Client: A phenylalanine sits on a helix at this site on adenosylcobinamide kinase from Bacillaceae, and I have a 68-residue minibinder modelled against it.

The target sequence is: MIWFISGGARSGKSTYAENKAAELYEEAERKNGAVNLIYAATARASDEEMAERIRRHRAGRPEIWQTIEVPWDLRQVSEAGGKGDVLLVDCLTVWLNNMLFYRKETRTSKLTDIIGGLIQAAKEKEQQLLFVSNDVNEDLPSSDRMIADYTYKLEAVHRFIVSQADRAVQVNAGLPLDWKGEAG

The starting design is: DEETIEILLDIQNLLILVSDSPNYEEESPLTEEDRAFIEEAERKYANAPPSPESDQIRLILYLIRQFL

Modelled complex:
């Protein structure tokens, strides 16, 4: 089963996705026995101090989580898992940045081929796959060519995943709060 | 140059930090030093001559703002 989970800044989308993945894992473990719960981090901090800061700002994950780092070829996420495993990819926003700047892959079709390969492999292994990504605001200036190109490609990746997903969830805390810099 | 690369790595780490933070009742993951660093980088690179590195820094700073 394929999930797409998105939200804006500070929406709680990662917490929602982690809770959902844990729920799916518990159901799968009851039905099929020993399965794995895999957190696929799309980024690696540049040093251990920053890595620790990042971990501290997330609620500590129970020891049932296995964390892997997959900054480029997301197909490796399914390869790391076995039949019936639950896989959480967090997040596509950082992954796309990695692909454009460290891998120099600028072709949208190649980006979606990687995603499609992961989805297909997950379906073949009966794995549950959850993607986390950000909603990108359209009201910001797009005069910067690189920003406009990034936004276009992220939206293309989102549309592709939603077309393949069984579930698409937009997380909103239910608070119609303006951003703090709004009215000042 | 090495300063630009260091700034790039530092703001990349800050992007990861803000992108993965819960939003509702937790305090911002950014310290006052982090905020000052972001603001200084924004000023420094707002009008910097175009280059692969300066363009990438501006993109990452833009992305950080989408999470704040």
């Amino acid at each position: 089963m394929i999930w797409f989970i998105s939200g804006g800044a500070r929406s709680g989308k990662s917490t929602y996705a982690e809770n959902k993945a844990a729920e799916l894992y518990e159901e799968a473990e009851r039905k099929n026995g020993a399965v794995n719960l895999i957190y696929a981090a799309t980024a690696r901090a540049s040093d251990e101090e920053m890595a620790e800061r990042i971990r501290r700002h997330r609620a500590g994950r129970p020891e049932i989580w296995q964390t892997i780092e997959v900054p480029w070829d997301l197909r490796q996420v399914s390869e790391a898992g076995g039949k019936g495993d639950v896989l959480l990819v967090d997040c596509l926003t950082v992954w796309l940045n990695n692909m454009l700047f460290y891998r120099k892959e600028t072709r949208t079709s190649k980006l979606t081929d990687i995603i499609g390969g992961l989805i297909q492999a997950a379906k073949e292994k009966e794995q549950q796959l959850l993607f986390v990504s950000n909603d990108v605001n359209e009201d910001l200036p797009s005069s910067d060519r690189m920003i406009a190109d990034y936004t276009y490609k992220l939206e293309a990746v989102h549309r592709f995943i939603v077309s393949q997903a069984d579930r698409a969830v937009q997380v909103n805390a239910g608070l119609p709060l303006d951003w703090k810099g709004e009215a000042g | 140059d090495e300063e630009t690369i260091e700034i790039l790595l530092d703001i990349q780490n800050l992007l990861i930090l803000v992108s993965d933070s819960p939003n509702y009742e937790e305090e911002s993951p950014l310290t006052e030093e982090d905020r000052a660093f972001i603001e200084e980088a924004e000023r420094k690179y707002a009008n910097a001559p175009p280059s692969p590195e300066s363009d990438q820094i501006r993109l990452i700073l833009y992305l950080i703002r989408q999470f704040l």

Consultant: That is the target's Phe101, part of a surface met mainly by the binder's first and third helices. Every structure and outcome here comes from a model's prediction, and none from an experiment. Each candidate is compared with the incumbent, the best design so far.

Client: Take L17A. In the binder's first helix, Leu17 rests against the target's Arg53, Ile54 and His57.

Consultant: No real change is expected, so the starting design stays. Ala17 gives up those contacts and meets the target's Met50, suggesting that leucine's bulk is dispensable.

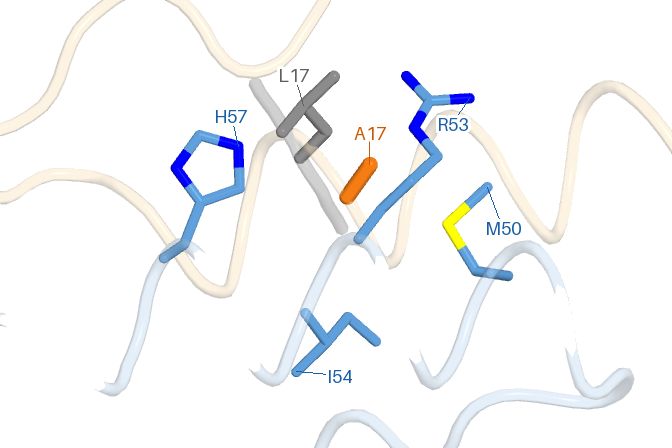
L17A, with the old side chain in gray, the new one in orange, and target residues Met50, Arg53, Ile54 and His57 in blue. Dashes in these pictures mark polar contacts in a single prediction; the text counts only contacts that most of the models share.

Client: What about D55N? Asp55, in the third helix, lies against the target's Met146.

Consultant: This swap looks neutral and is set aside. Asn55 keeps the Met146 contact, which apparently needs no negative charge.

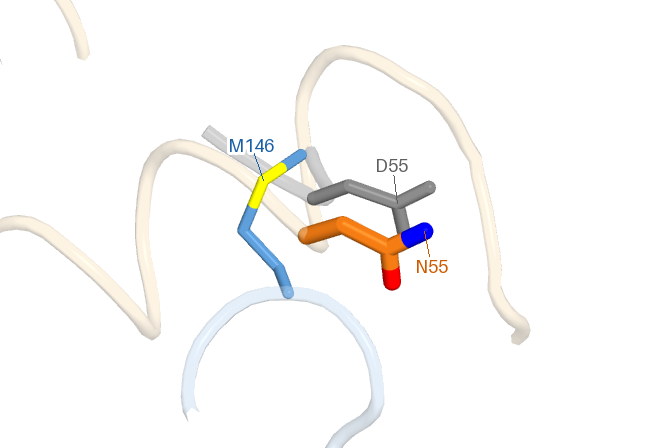
D55N beside the target's Met146.

Client: S19A changes a first-helix serine that only grazes the target's Val94.

Consultant: Expect little difference, and the incumbent stands. Ala19 brushes Val94 just as lightly, so the hydroxyl probably contributes little.

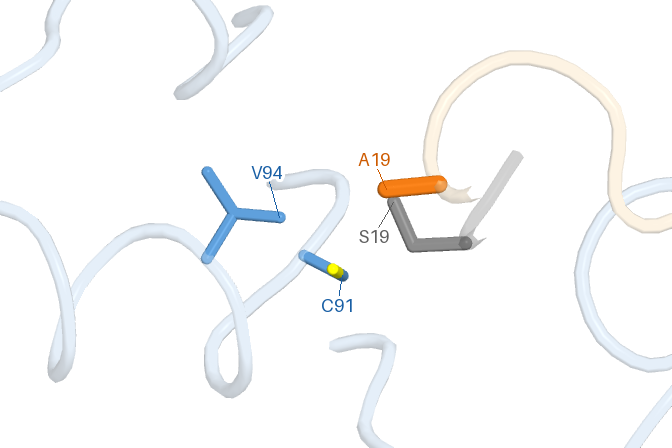
S19A with target residues Cys91 and Val94.

Client: And I16A? Ile16, in the same helix, sits against the target's Ala43, Arg44 and Ile54.

Consultant: That is expected to help, and this candidate becomes the incumbent. Ala16 only skims those residues, while the binder's Asp20 gains contact with the target's Ile54, and its Gln56 with the target's Met146. Perhaps the branched isoleucine crowds this spot, and alanine, which also favors helices, lets the binder settle.

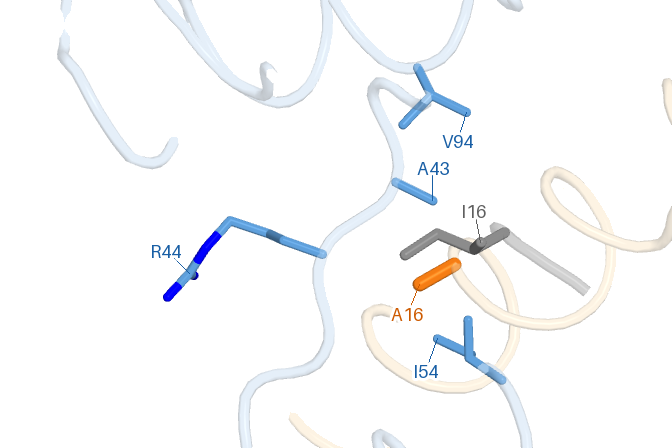
I16A among target residues Ala43, Arg44, Ile54 and Val94.

Client: In D20W, the first helix's Asp20 starts out touching the target's Ile54 and forming a salt bridge with its Arg58.

Consultant: The prediction is about even, so aspartate stays. Trp20 lies against the target's Tyr39, Ala41, Ala43, Ile54, Arg58 and Thr67, with a backbone hydrogen bond to His57. The broader packing may simply offset the lost charge pair.

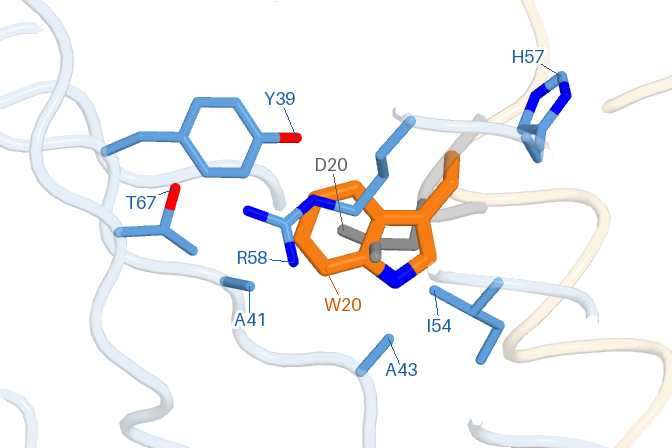
D20W with target residues Tyr39, Ala41, Ala43, Ile54, His57, Arg58 and Thr67.

Client: How does L63I fare? Leu63, in the third helix, meets the target's Asn97 and Tyr150.

Consultant: It is expected neither to help nor to hurt, and is not kept. Ile63 has the same partners, and the binder's Tyr62 picks up the target's Thr151. Either hydrophobic shape seems to fit.

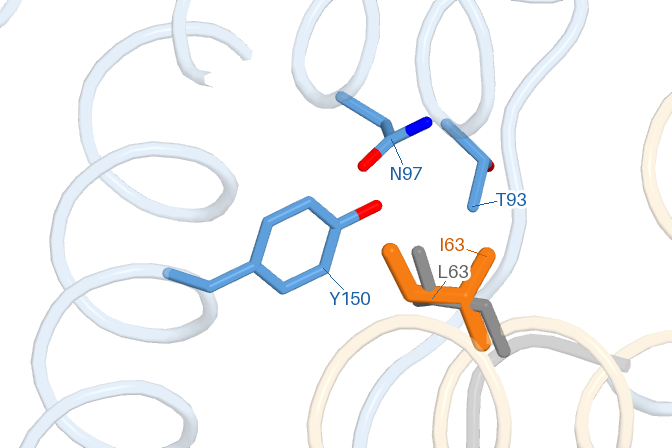
L63I near the target's Thr93, Asn97 and Tyr150.

Client: L15W replaces a first-helix leucine that leans on the target's Val94.

Consultant: This one is expected to hurt badly, so leucine remains. Trp15 touches the target's Thr93 and Val94, but the binder's Gln12 shifts its hydrogen bond from the target's Asn97 to Tyr102. The contacts gained with I16A also disappear. The large ring probably wedges the helix out of position.

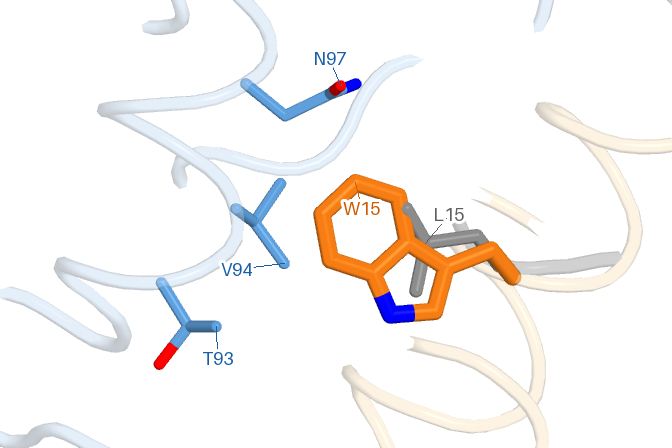
L15W with target residues Thr93, Val94 and Asn97.

Client: What of Y62H? Tyr62, in the third helix, hydrogen-bonds to the target's Asp139 and rests on its Ile147.

Consultant: The candidate comes out level, leaving the incumbent in place. His62 keeps Ile147 and loses the hydrogen bond, which suggests that bond matters little.

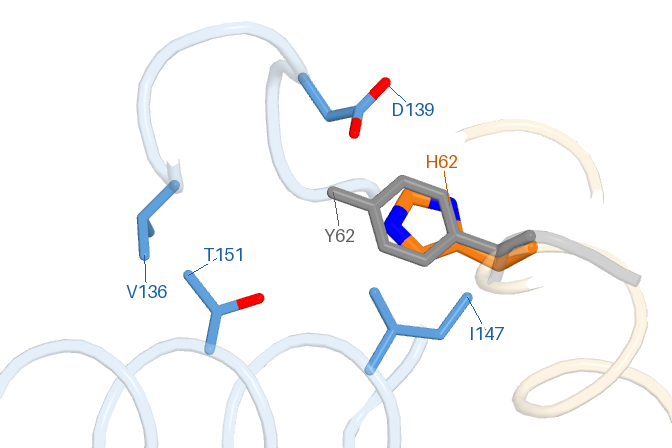
Y62H alongside the target's Val136, Asp139, Ile147 and Thr151.

Client: Q56F is in the same helix, where Gln56 lies against the target's Phe101 and Met146.

Consultant: The swap is expected to help, and it joins I16A in the incumbent. Phe56 keeps those partners and adds the target's Leu100. The binder's Leu9 and Leu15 also gain contacts, with the target's Phe101 and Asn97 respectively. An aromatic ring likely suits this greasy patch better than a polar amide does.

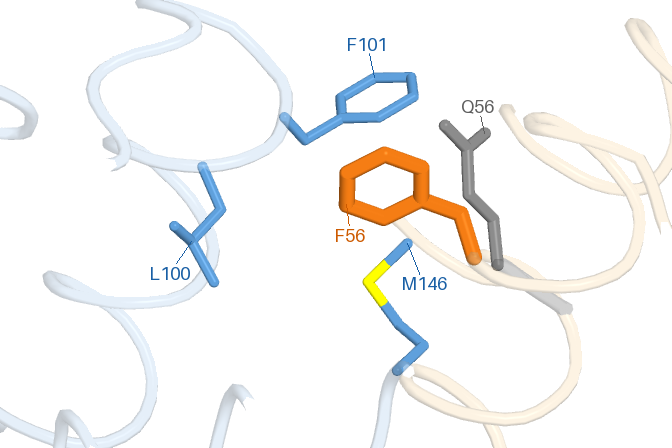
Q56F with target residues Leu100, Phe101 and Met146.

Client: And F67K? Phe67, at the end of the third helix, nestles among the target's Cys91, Thr93, Val94 and Asn134.

Consultant: Expect it to hurt a great deal, so the swap is dropped. The candidate cannot be placed reliably on the target, leaving Lys67's contacts unknown. Plausibly the ring anchors this end of the binder, and a charge is costly to bury in its place.

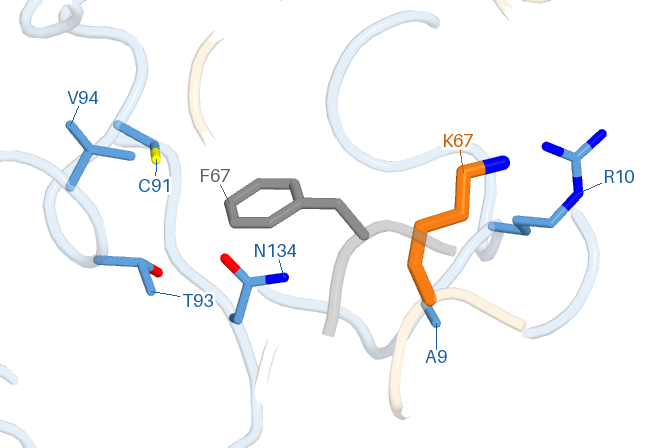
F67K laid onto the earlier design's pose, with target residues Ala9, Arg10, Cys91, Thr93, Val94 and Asn134.

Client: P52E alters a proline early in the third helix that has no lasting contact with the target.

Consultant: Essentially no effect is predicted, and proline stays. Glu52 does form a salt bridge with the target's Lys104, but such pairs often earn little where water competes for them, which may apply here.

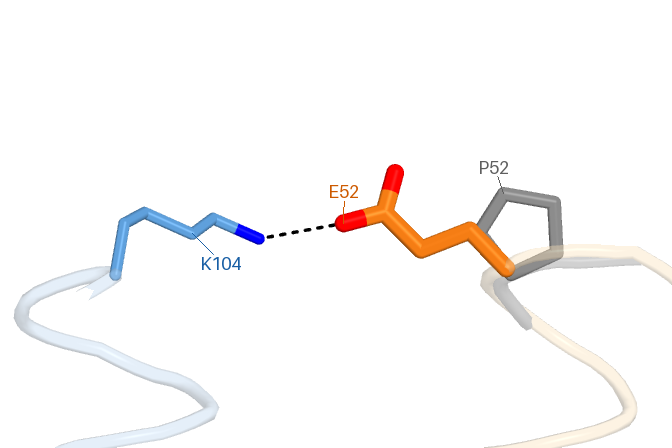
P52E beside the target's Lys104.

Client: What about Y62W? In the current incumbent, Tyr62 touches the target's Ile147 and hydrogen-bonds to the backbone of its Val136.

Consultant: It should make little difference, so tyrosine is retained. Trp62 loses the bond but covers the target's Val136, Ile147 and Tyr150, while the binder's Tyr24 gains the target's Arg10 and Gly12. With histidine also tolerated, various rings seem able to serve against Ile147.

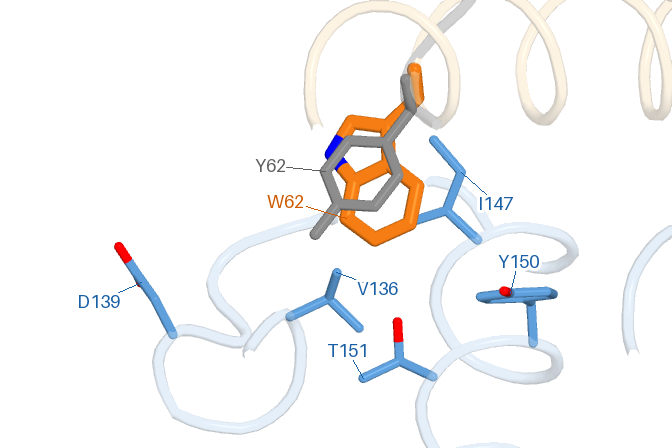
Y62W with target residues Val136, Asp139, Ile147, Tyr150 and Thr151.

Client: F56P replaces the third-helix ring that sits on the target's Leu100, Phe101 and Met146.

Consultant: That is expected to hurt severely, and Phe56 stays. Pro56 holds only Phe101, which the binder's Leu9 no longer reaches. Proline covers less of the patch and cannot donate a helical backbone hydrogen bond, so both lost packing and a disturbed helix could contribute.

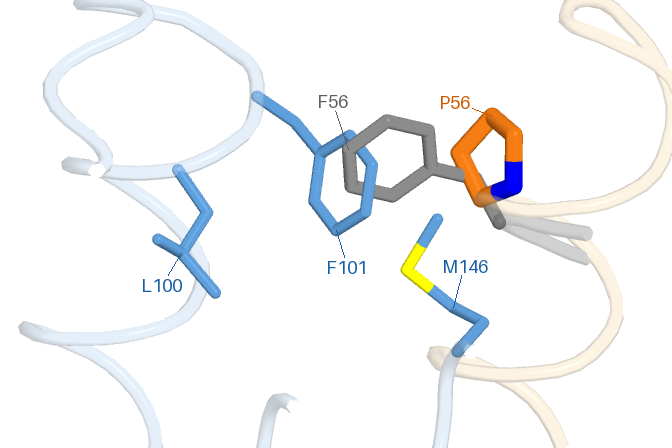
F56P near the target's Leu100, Phe101 and Met146.

Client: How about D20E? The binder's Asp20 now touches the target's Ala43 and Ile54, hydrogen-bonds to its Tyr39 and pairs with its Arg58.

Consultant: The two designs are expected to perform alike, so the incumbent holds. Glu20 keeps the packing and salt bridge without the Tyr39 bond, and the binder's Tyr24 gains the target's Arg10 and Ser11. As with tryptophan, there seems to be room for a larger side chain but no net reward.

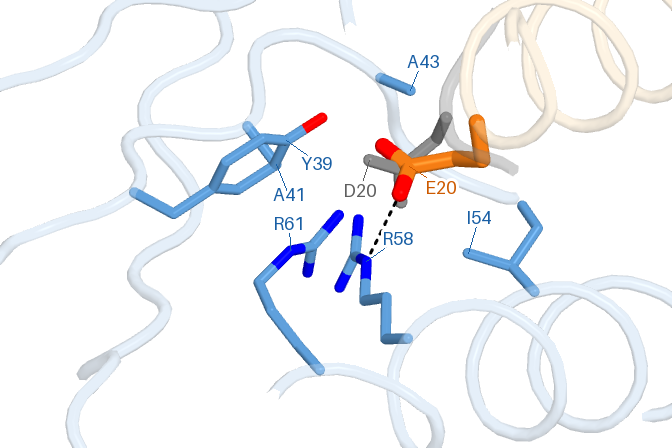
D20E among target residues Tyr39, Ala41, Ala43, Ile54, Arg58 and Arg61.

Client: S21Q is in the loop after the first helix, where Ser21 scarcely reaches the target's His57.

Consultant: Neither gain nor loss is expected, and serine remains. Gln21 brushes the target's Glu18, Tyr39, His57 and Arg61, probably too lightly to matter.

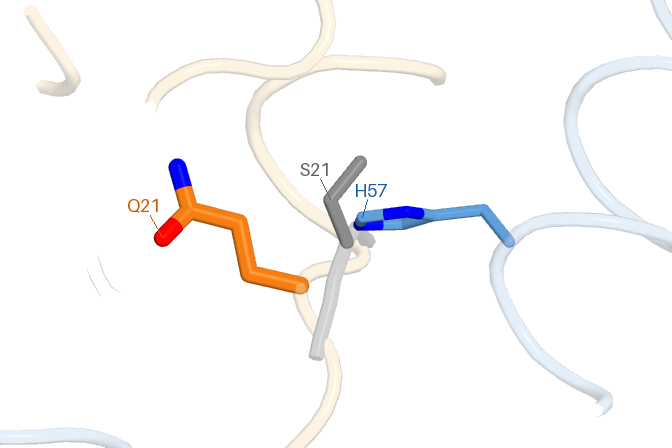
S21Q beside the target's His57.

Client: And E26A? Glu26, further along that loop, makes only glancing contact with the target's Arg10.

Consultant: It is predicted to be a wash and is not adopted. Ala26 has no consistent partner, which fits a peripheral position. The binder's Leu9 also loses the target's Phe101, a change the local contacts do not explain.

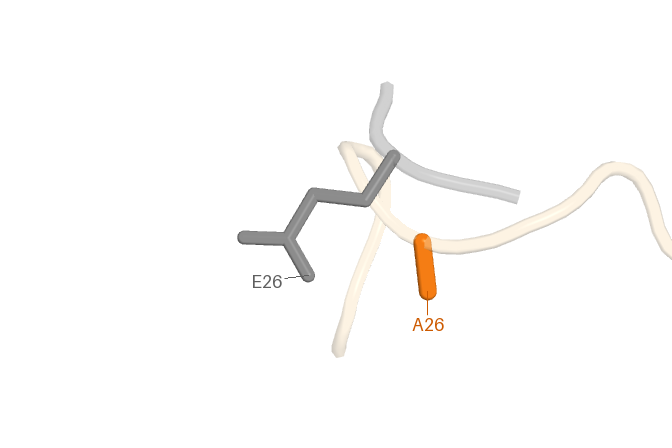
E26A, with no target residue close enough to be drawn.

Client: Which design comes out best overall?

Consultant: The one carrying I16A and Q56F. It is predicted to be far better than the start, and its interface is modelled with confidence.

Its sequence is: DEETIEILLDIQNLLALVSDSPNYEEESPLTEEDRAFIEEAERKYANAPPSPESDFIRLILYLIRQFL

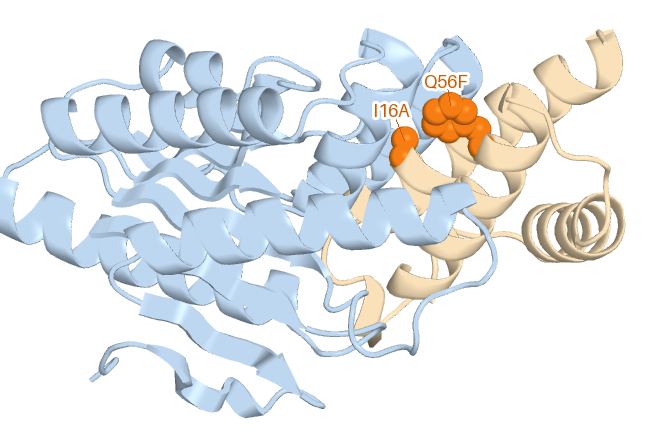
The whole final complex, with the target in pale blue, the binder in pale orange, and the side chains changed by I16A and Q56F as orange spheres.

Client: So what does this target want from a binder?

Consultant: The predictions favor phenylalanine at binder position 56, against the target's Leu100, Phe101 and Met146, and at position 67, against its Cys91, Thr93, Val94 and Asn134. Only lysine is compared at 67, so other hydrophobic residues remain an open question. On the first helix they favor restraint: a small alanine at 16, facing the target's Ala43, and leucine over tryptophan at 15, facing its Val94.

In the modelled interface, the binder's Leu59, Tyr62 and Leu63 also cover the target's surface around Ile147 and Tyr150. The binder's Gln12 hydrogen-bonds to the target's Asn97, and its Asn13 to the target's Ser46 and Asp47. Salt bridges join the binder's Asp20, Asp34 and Arg58 to the target's Arg58, Arg53 and Asp144 respectively. Of these binder positions, 20, 62 and 63 tolerate the swaps tried, and the rest are untested.

The predictions argue against great bulk at 15, proline at 56 and a positive charge at 67. They also caution against chasing contacts for their own sake: wider packing at 20 or 62 and a new salt bridge at 52 bring no expected benefit, while trimming position 16 does.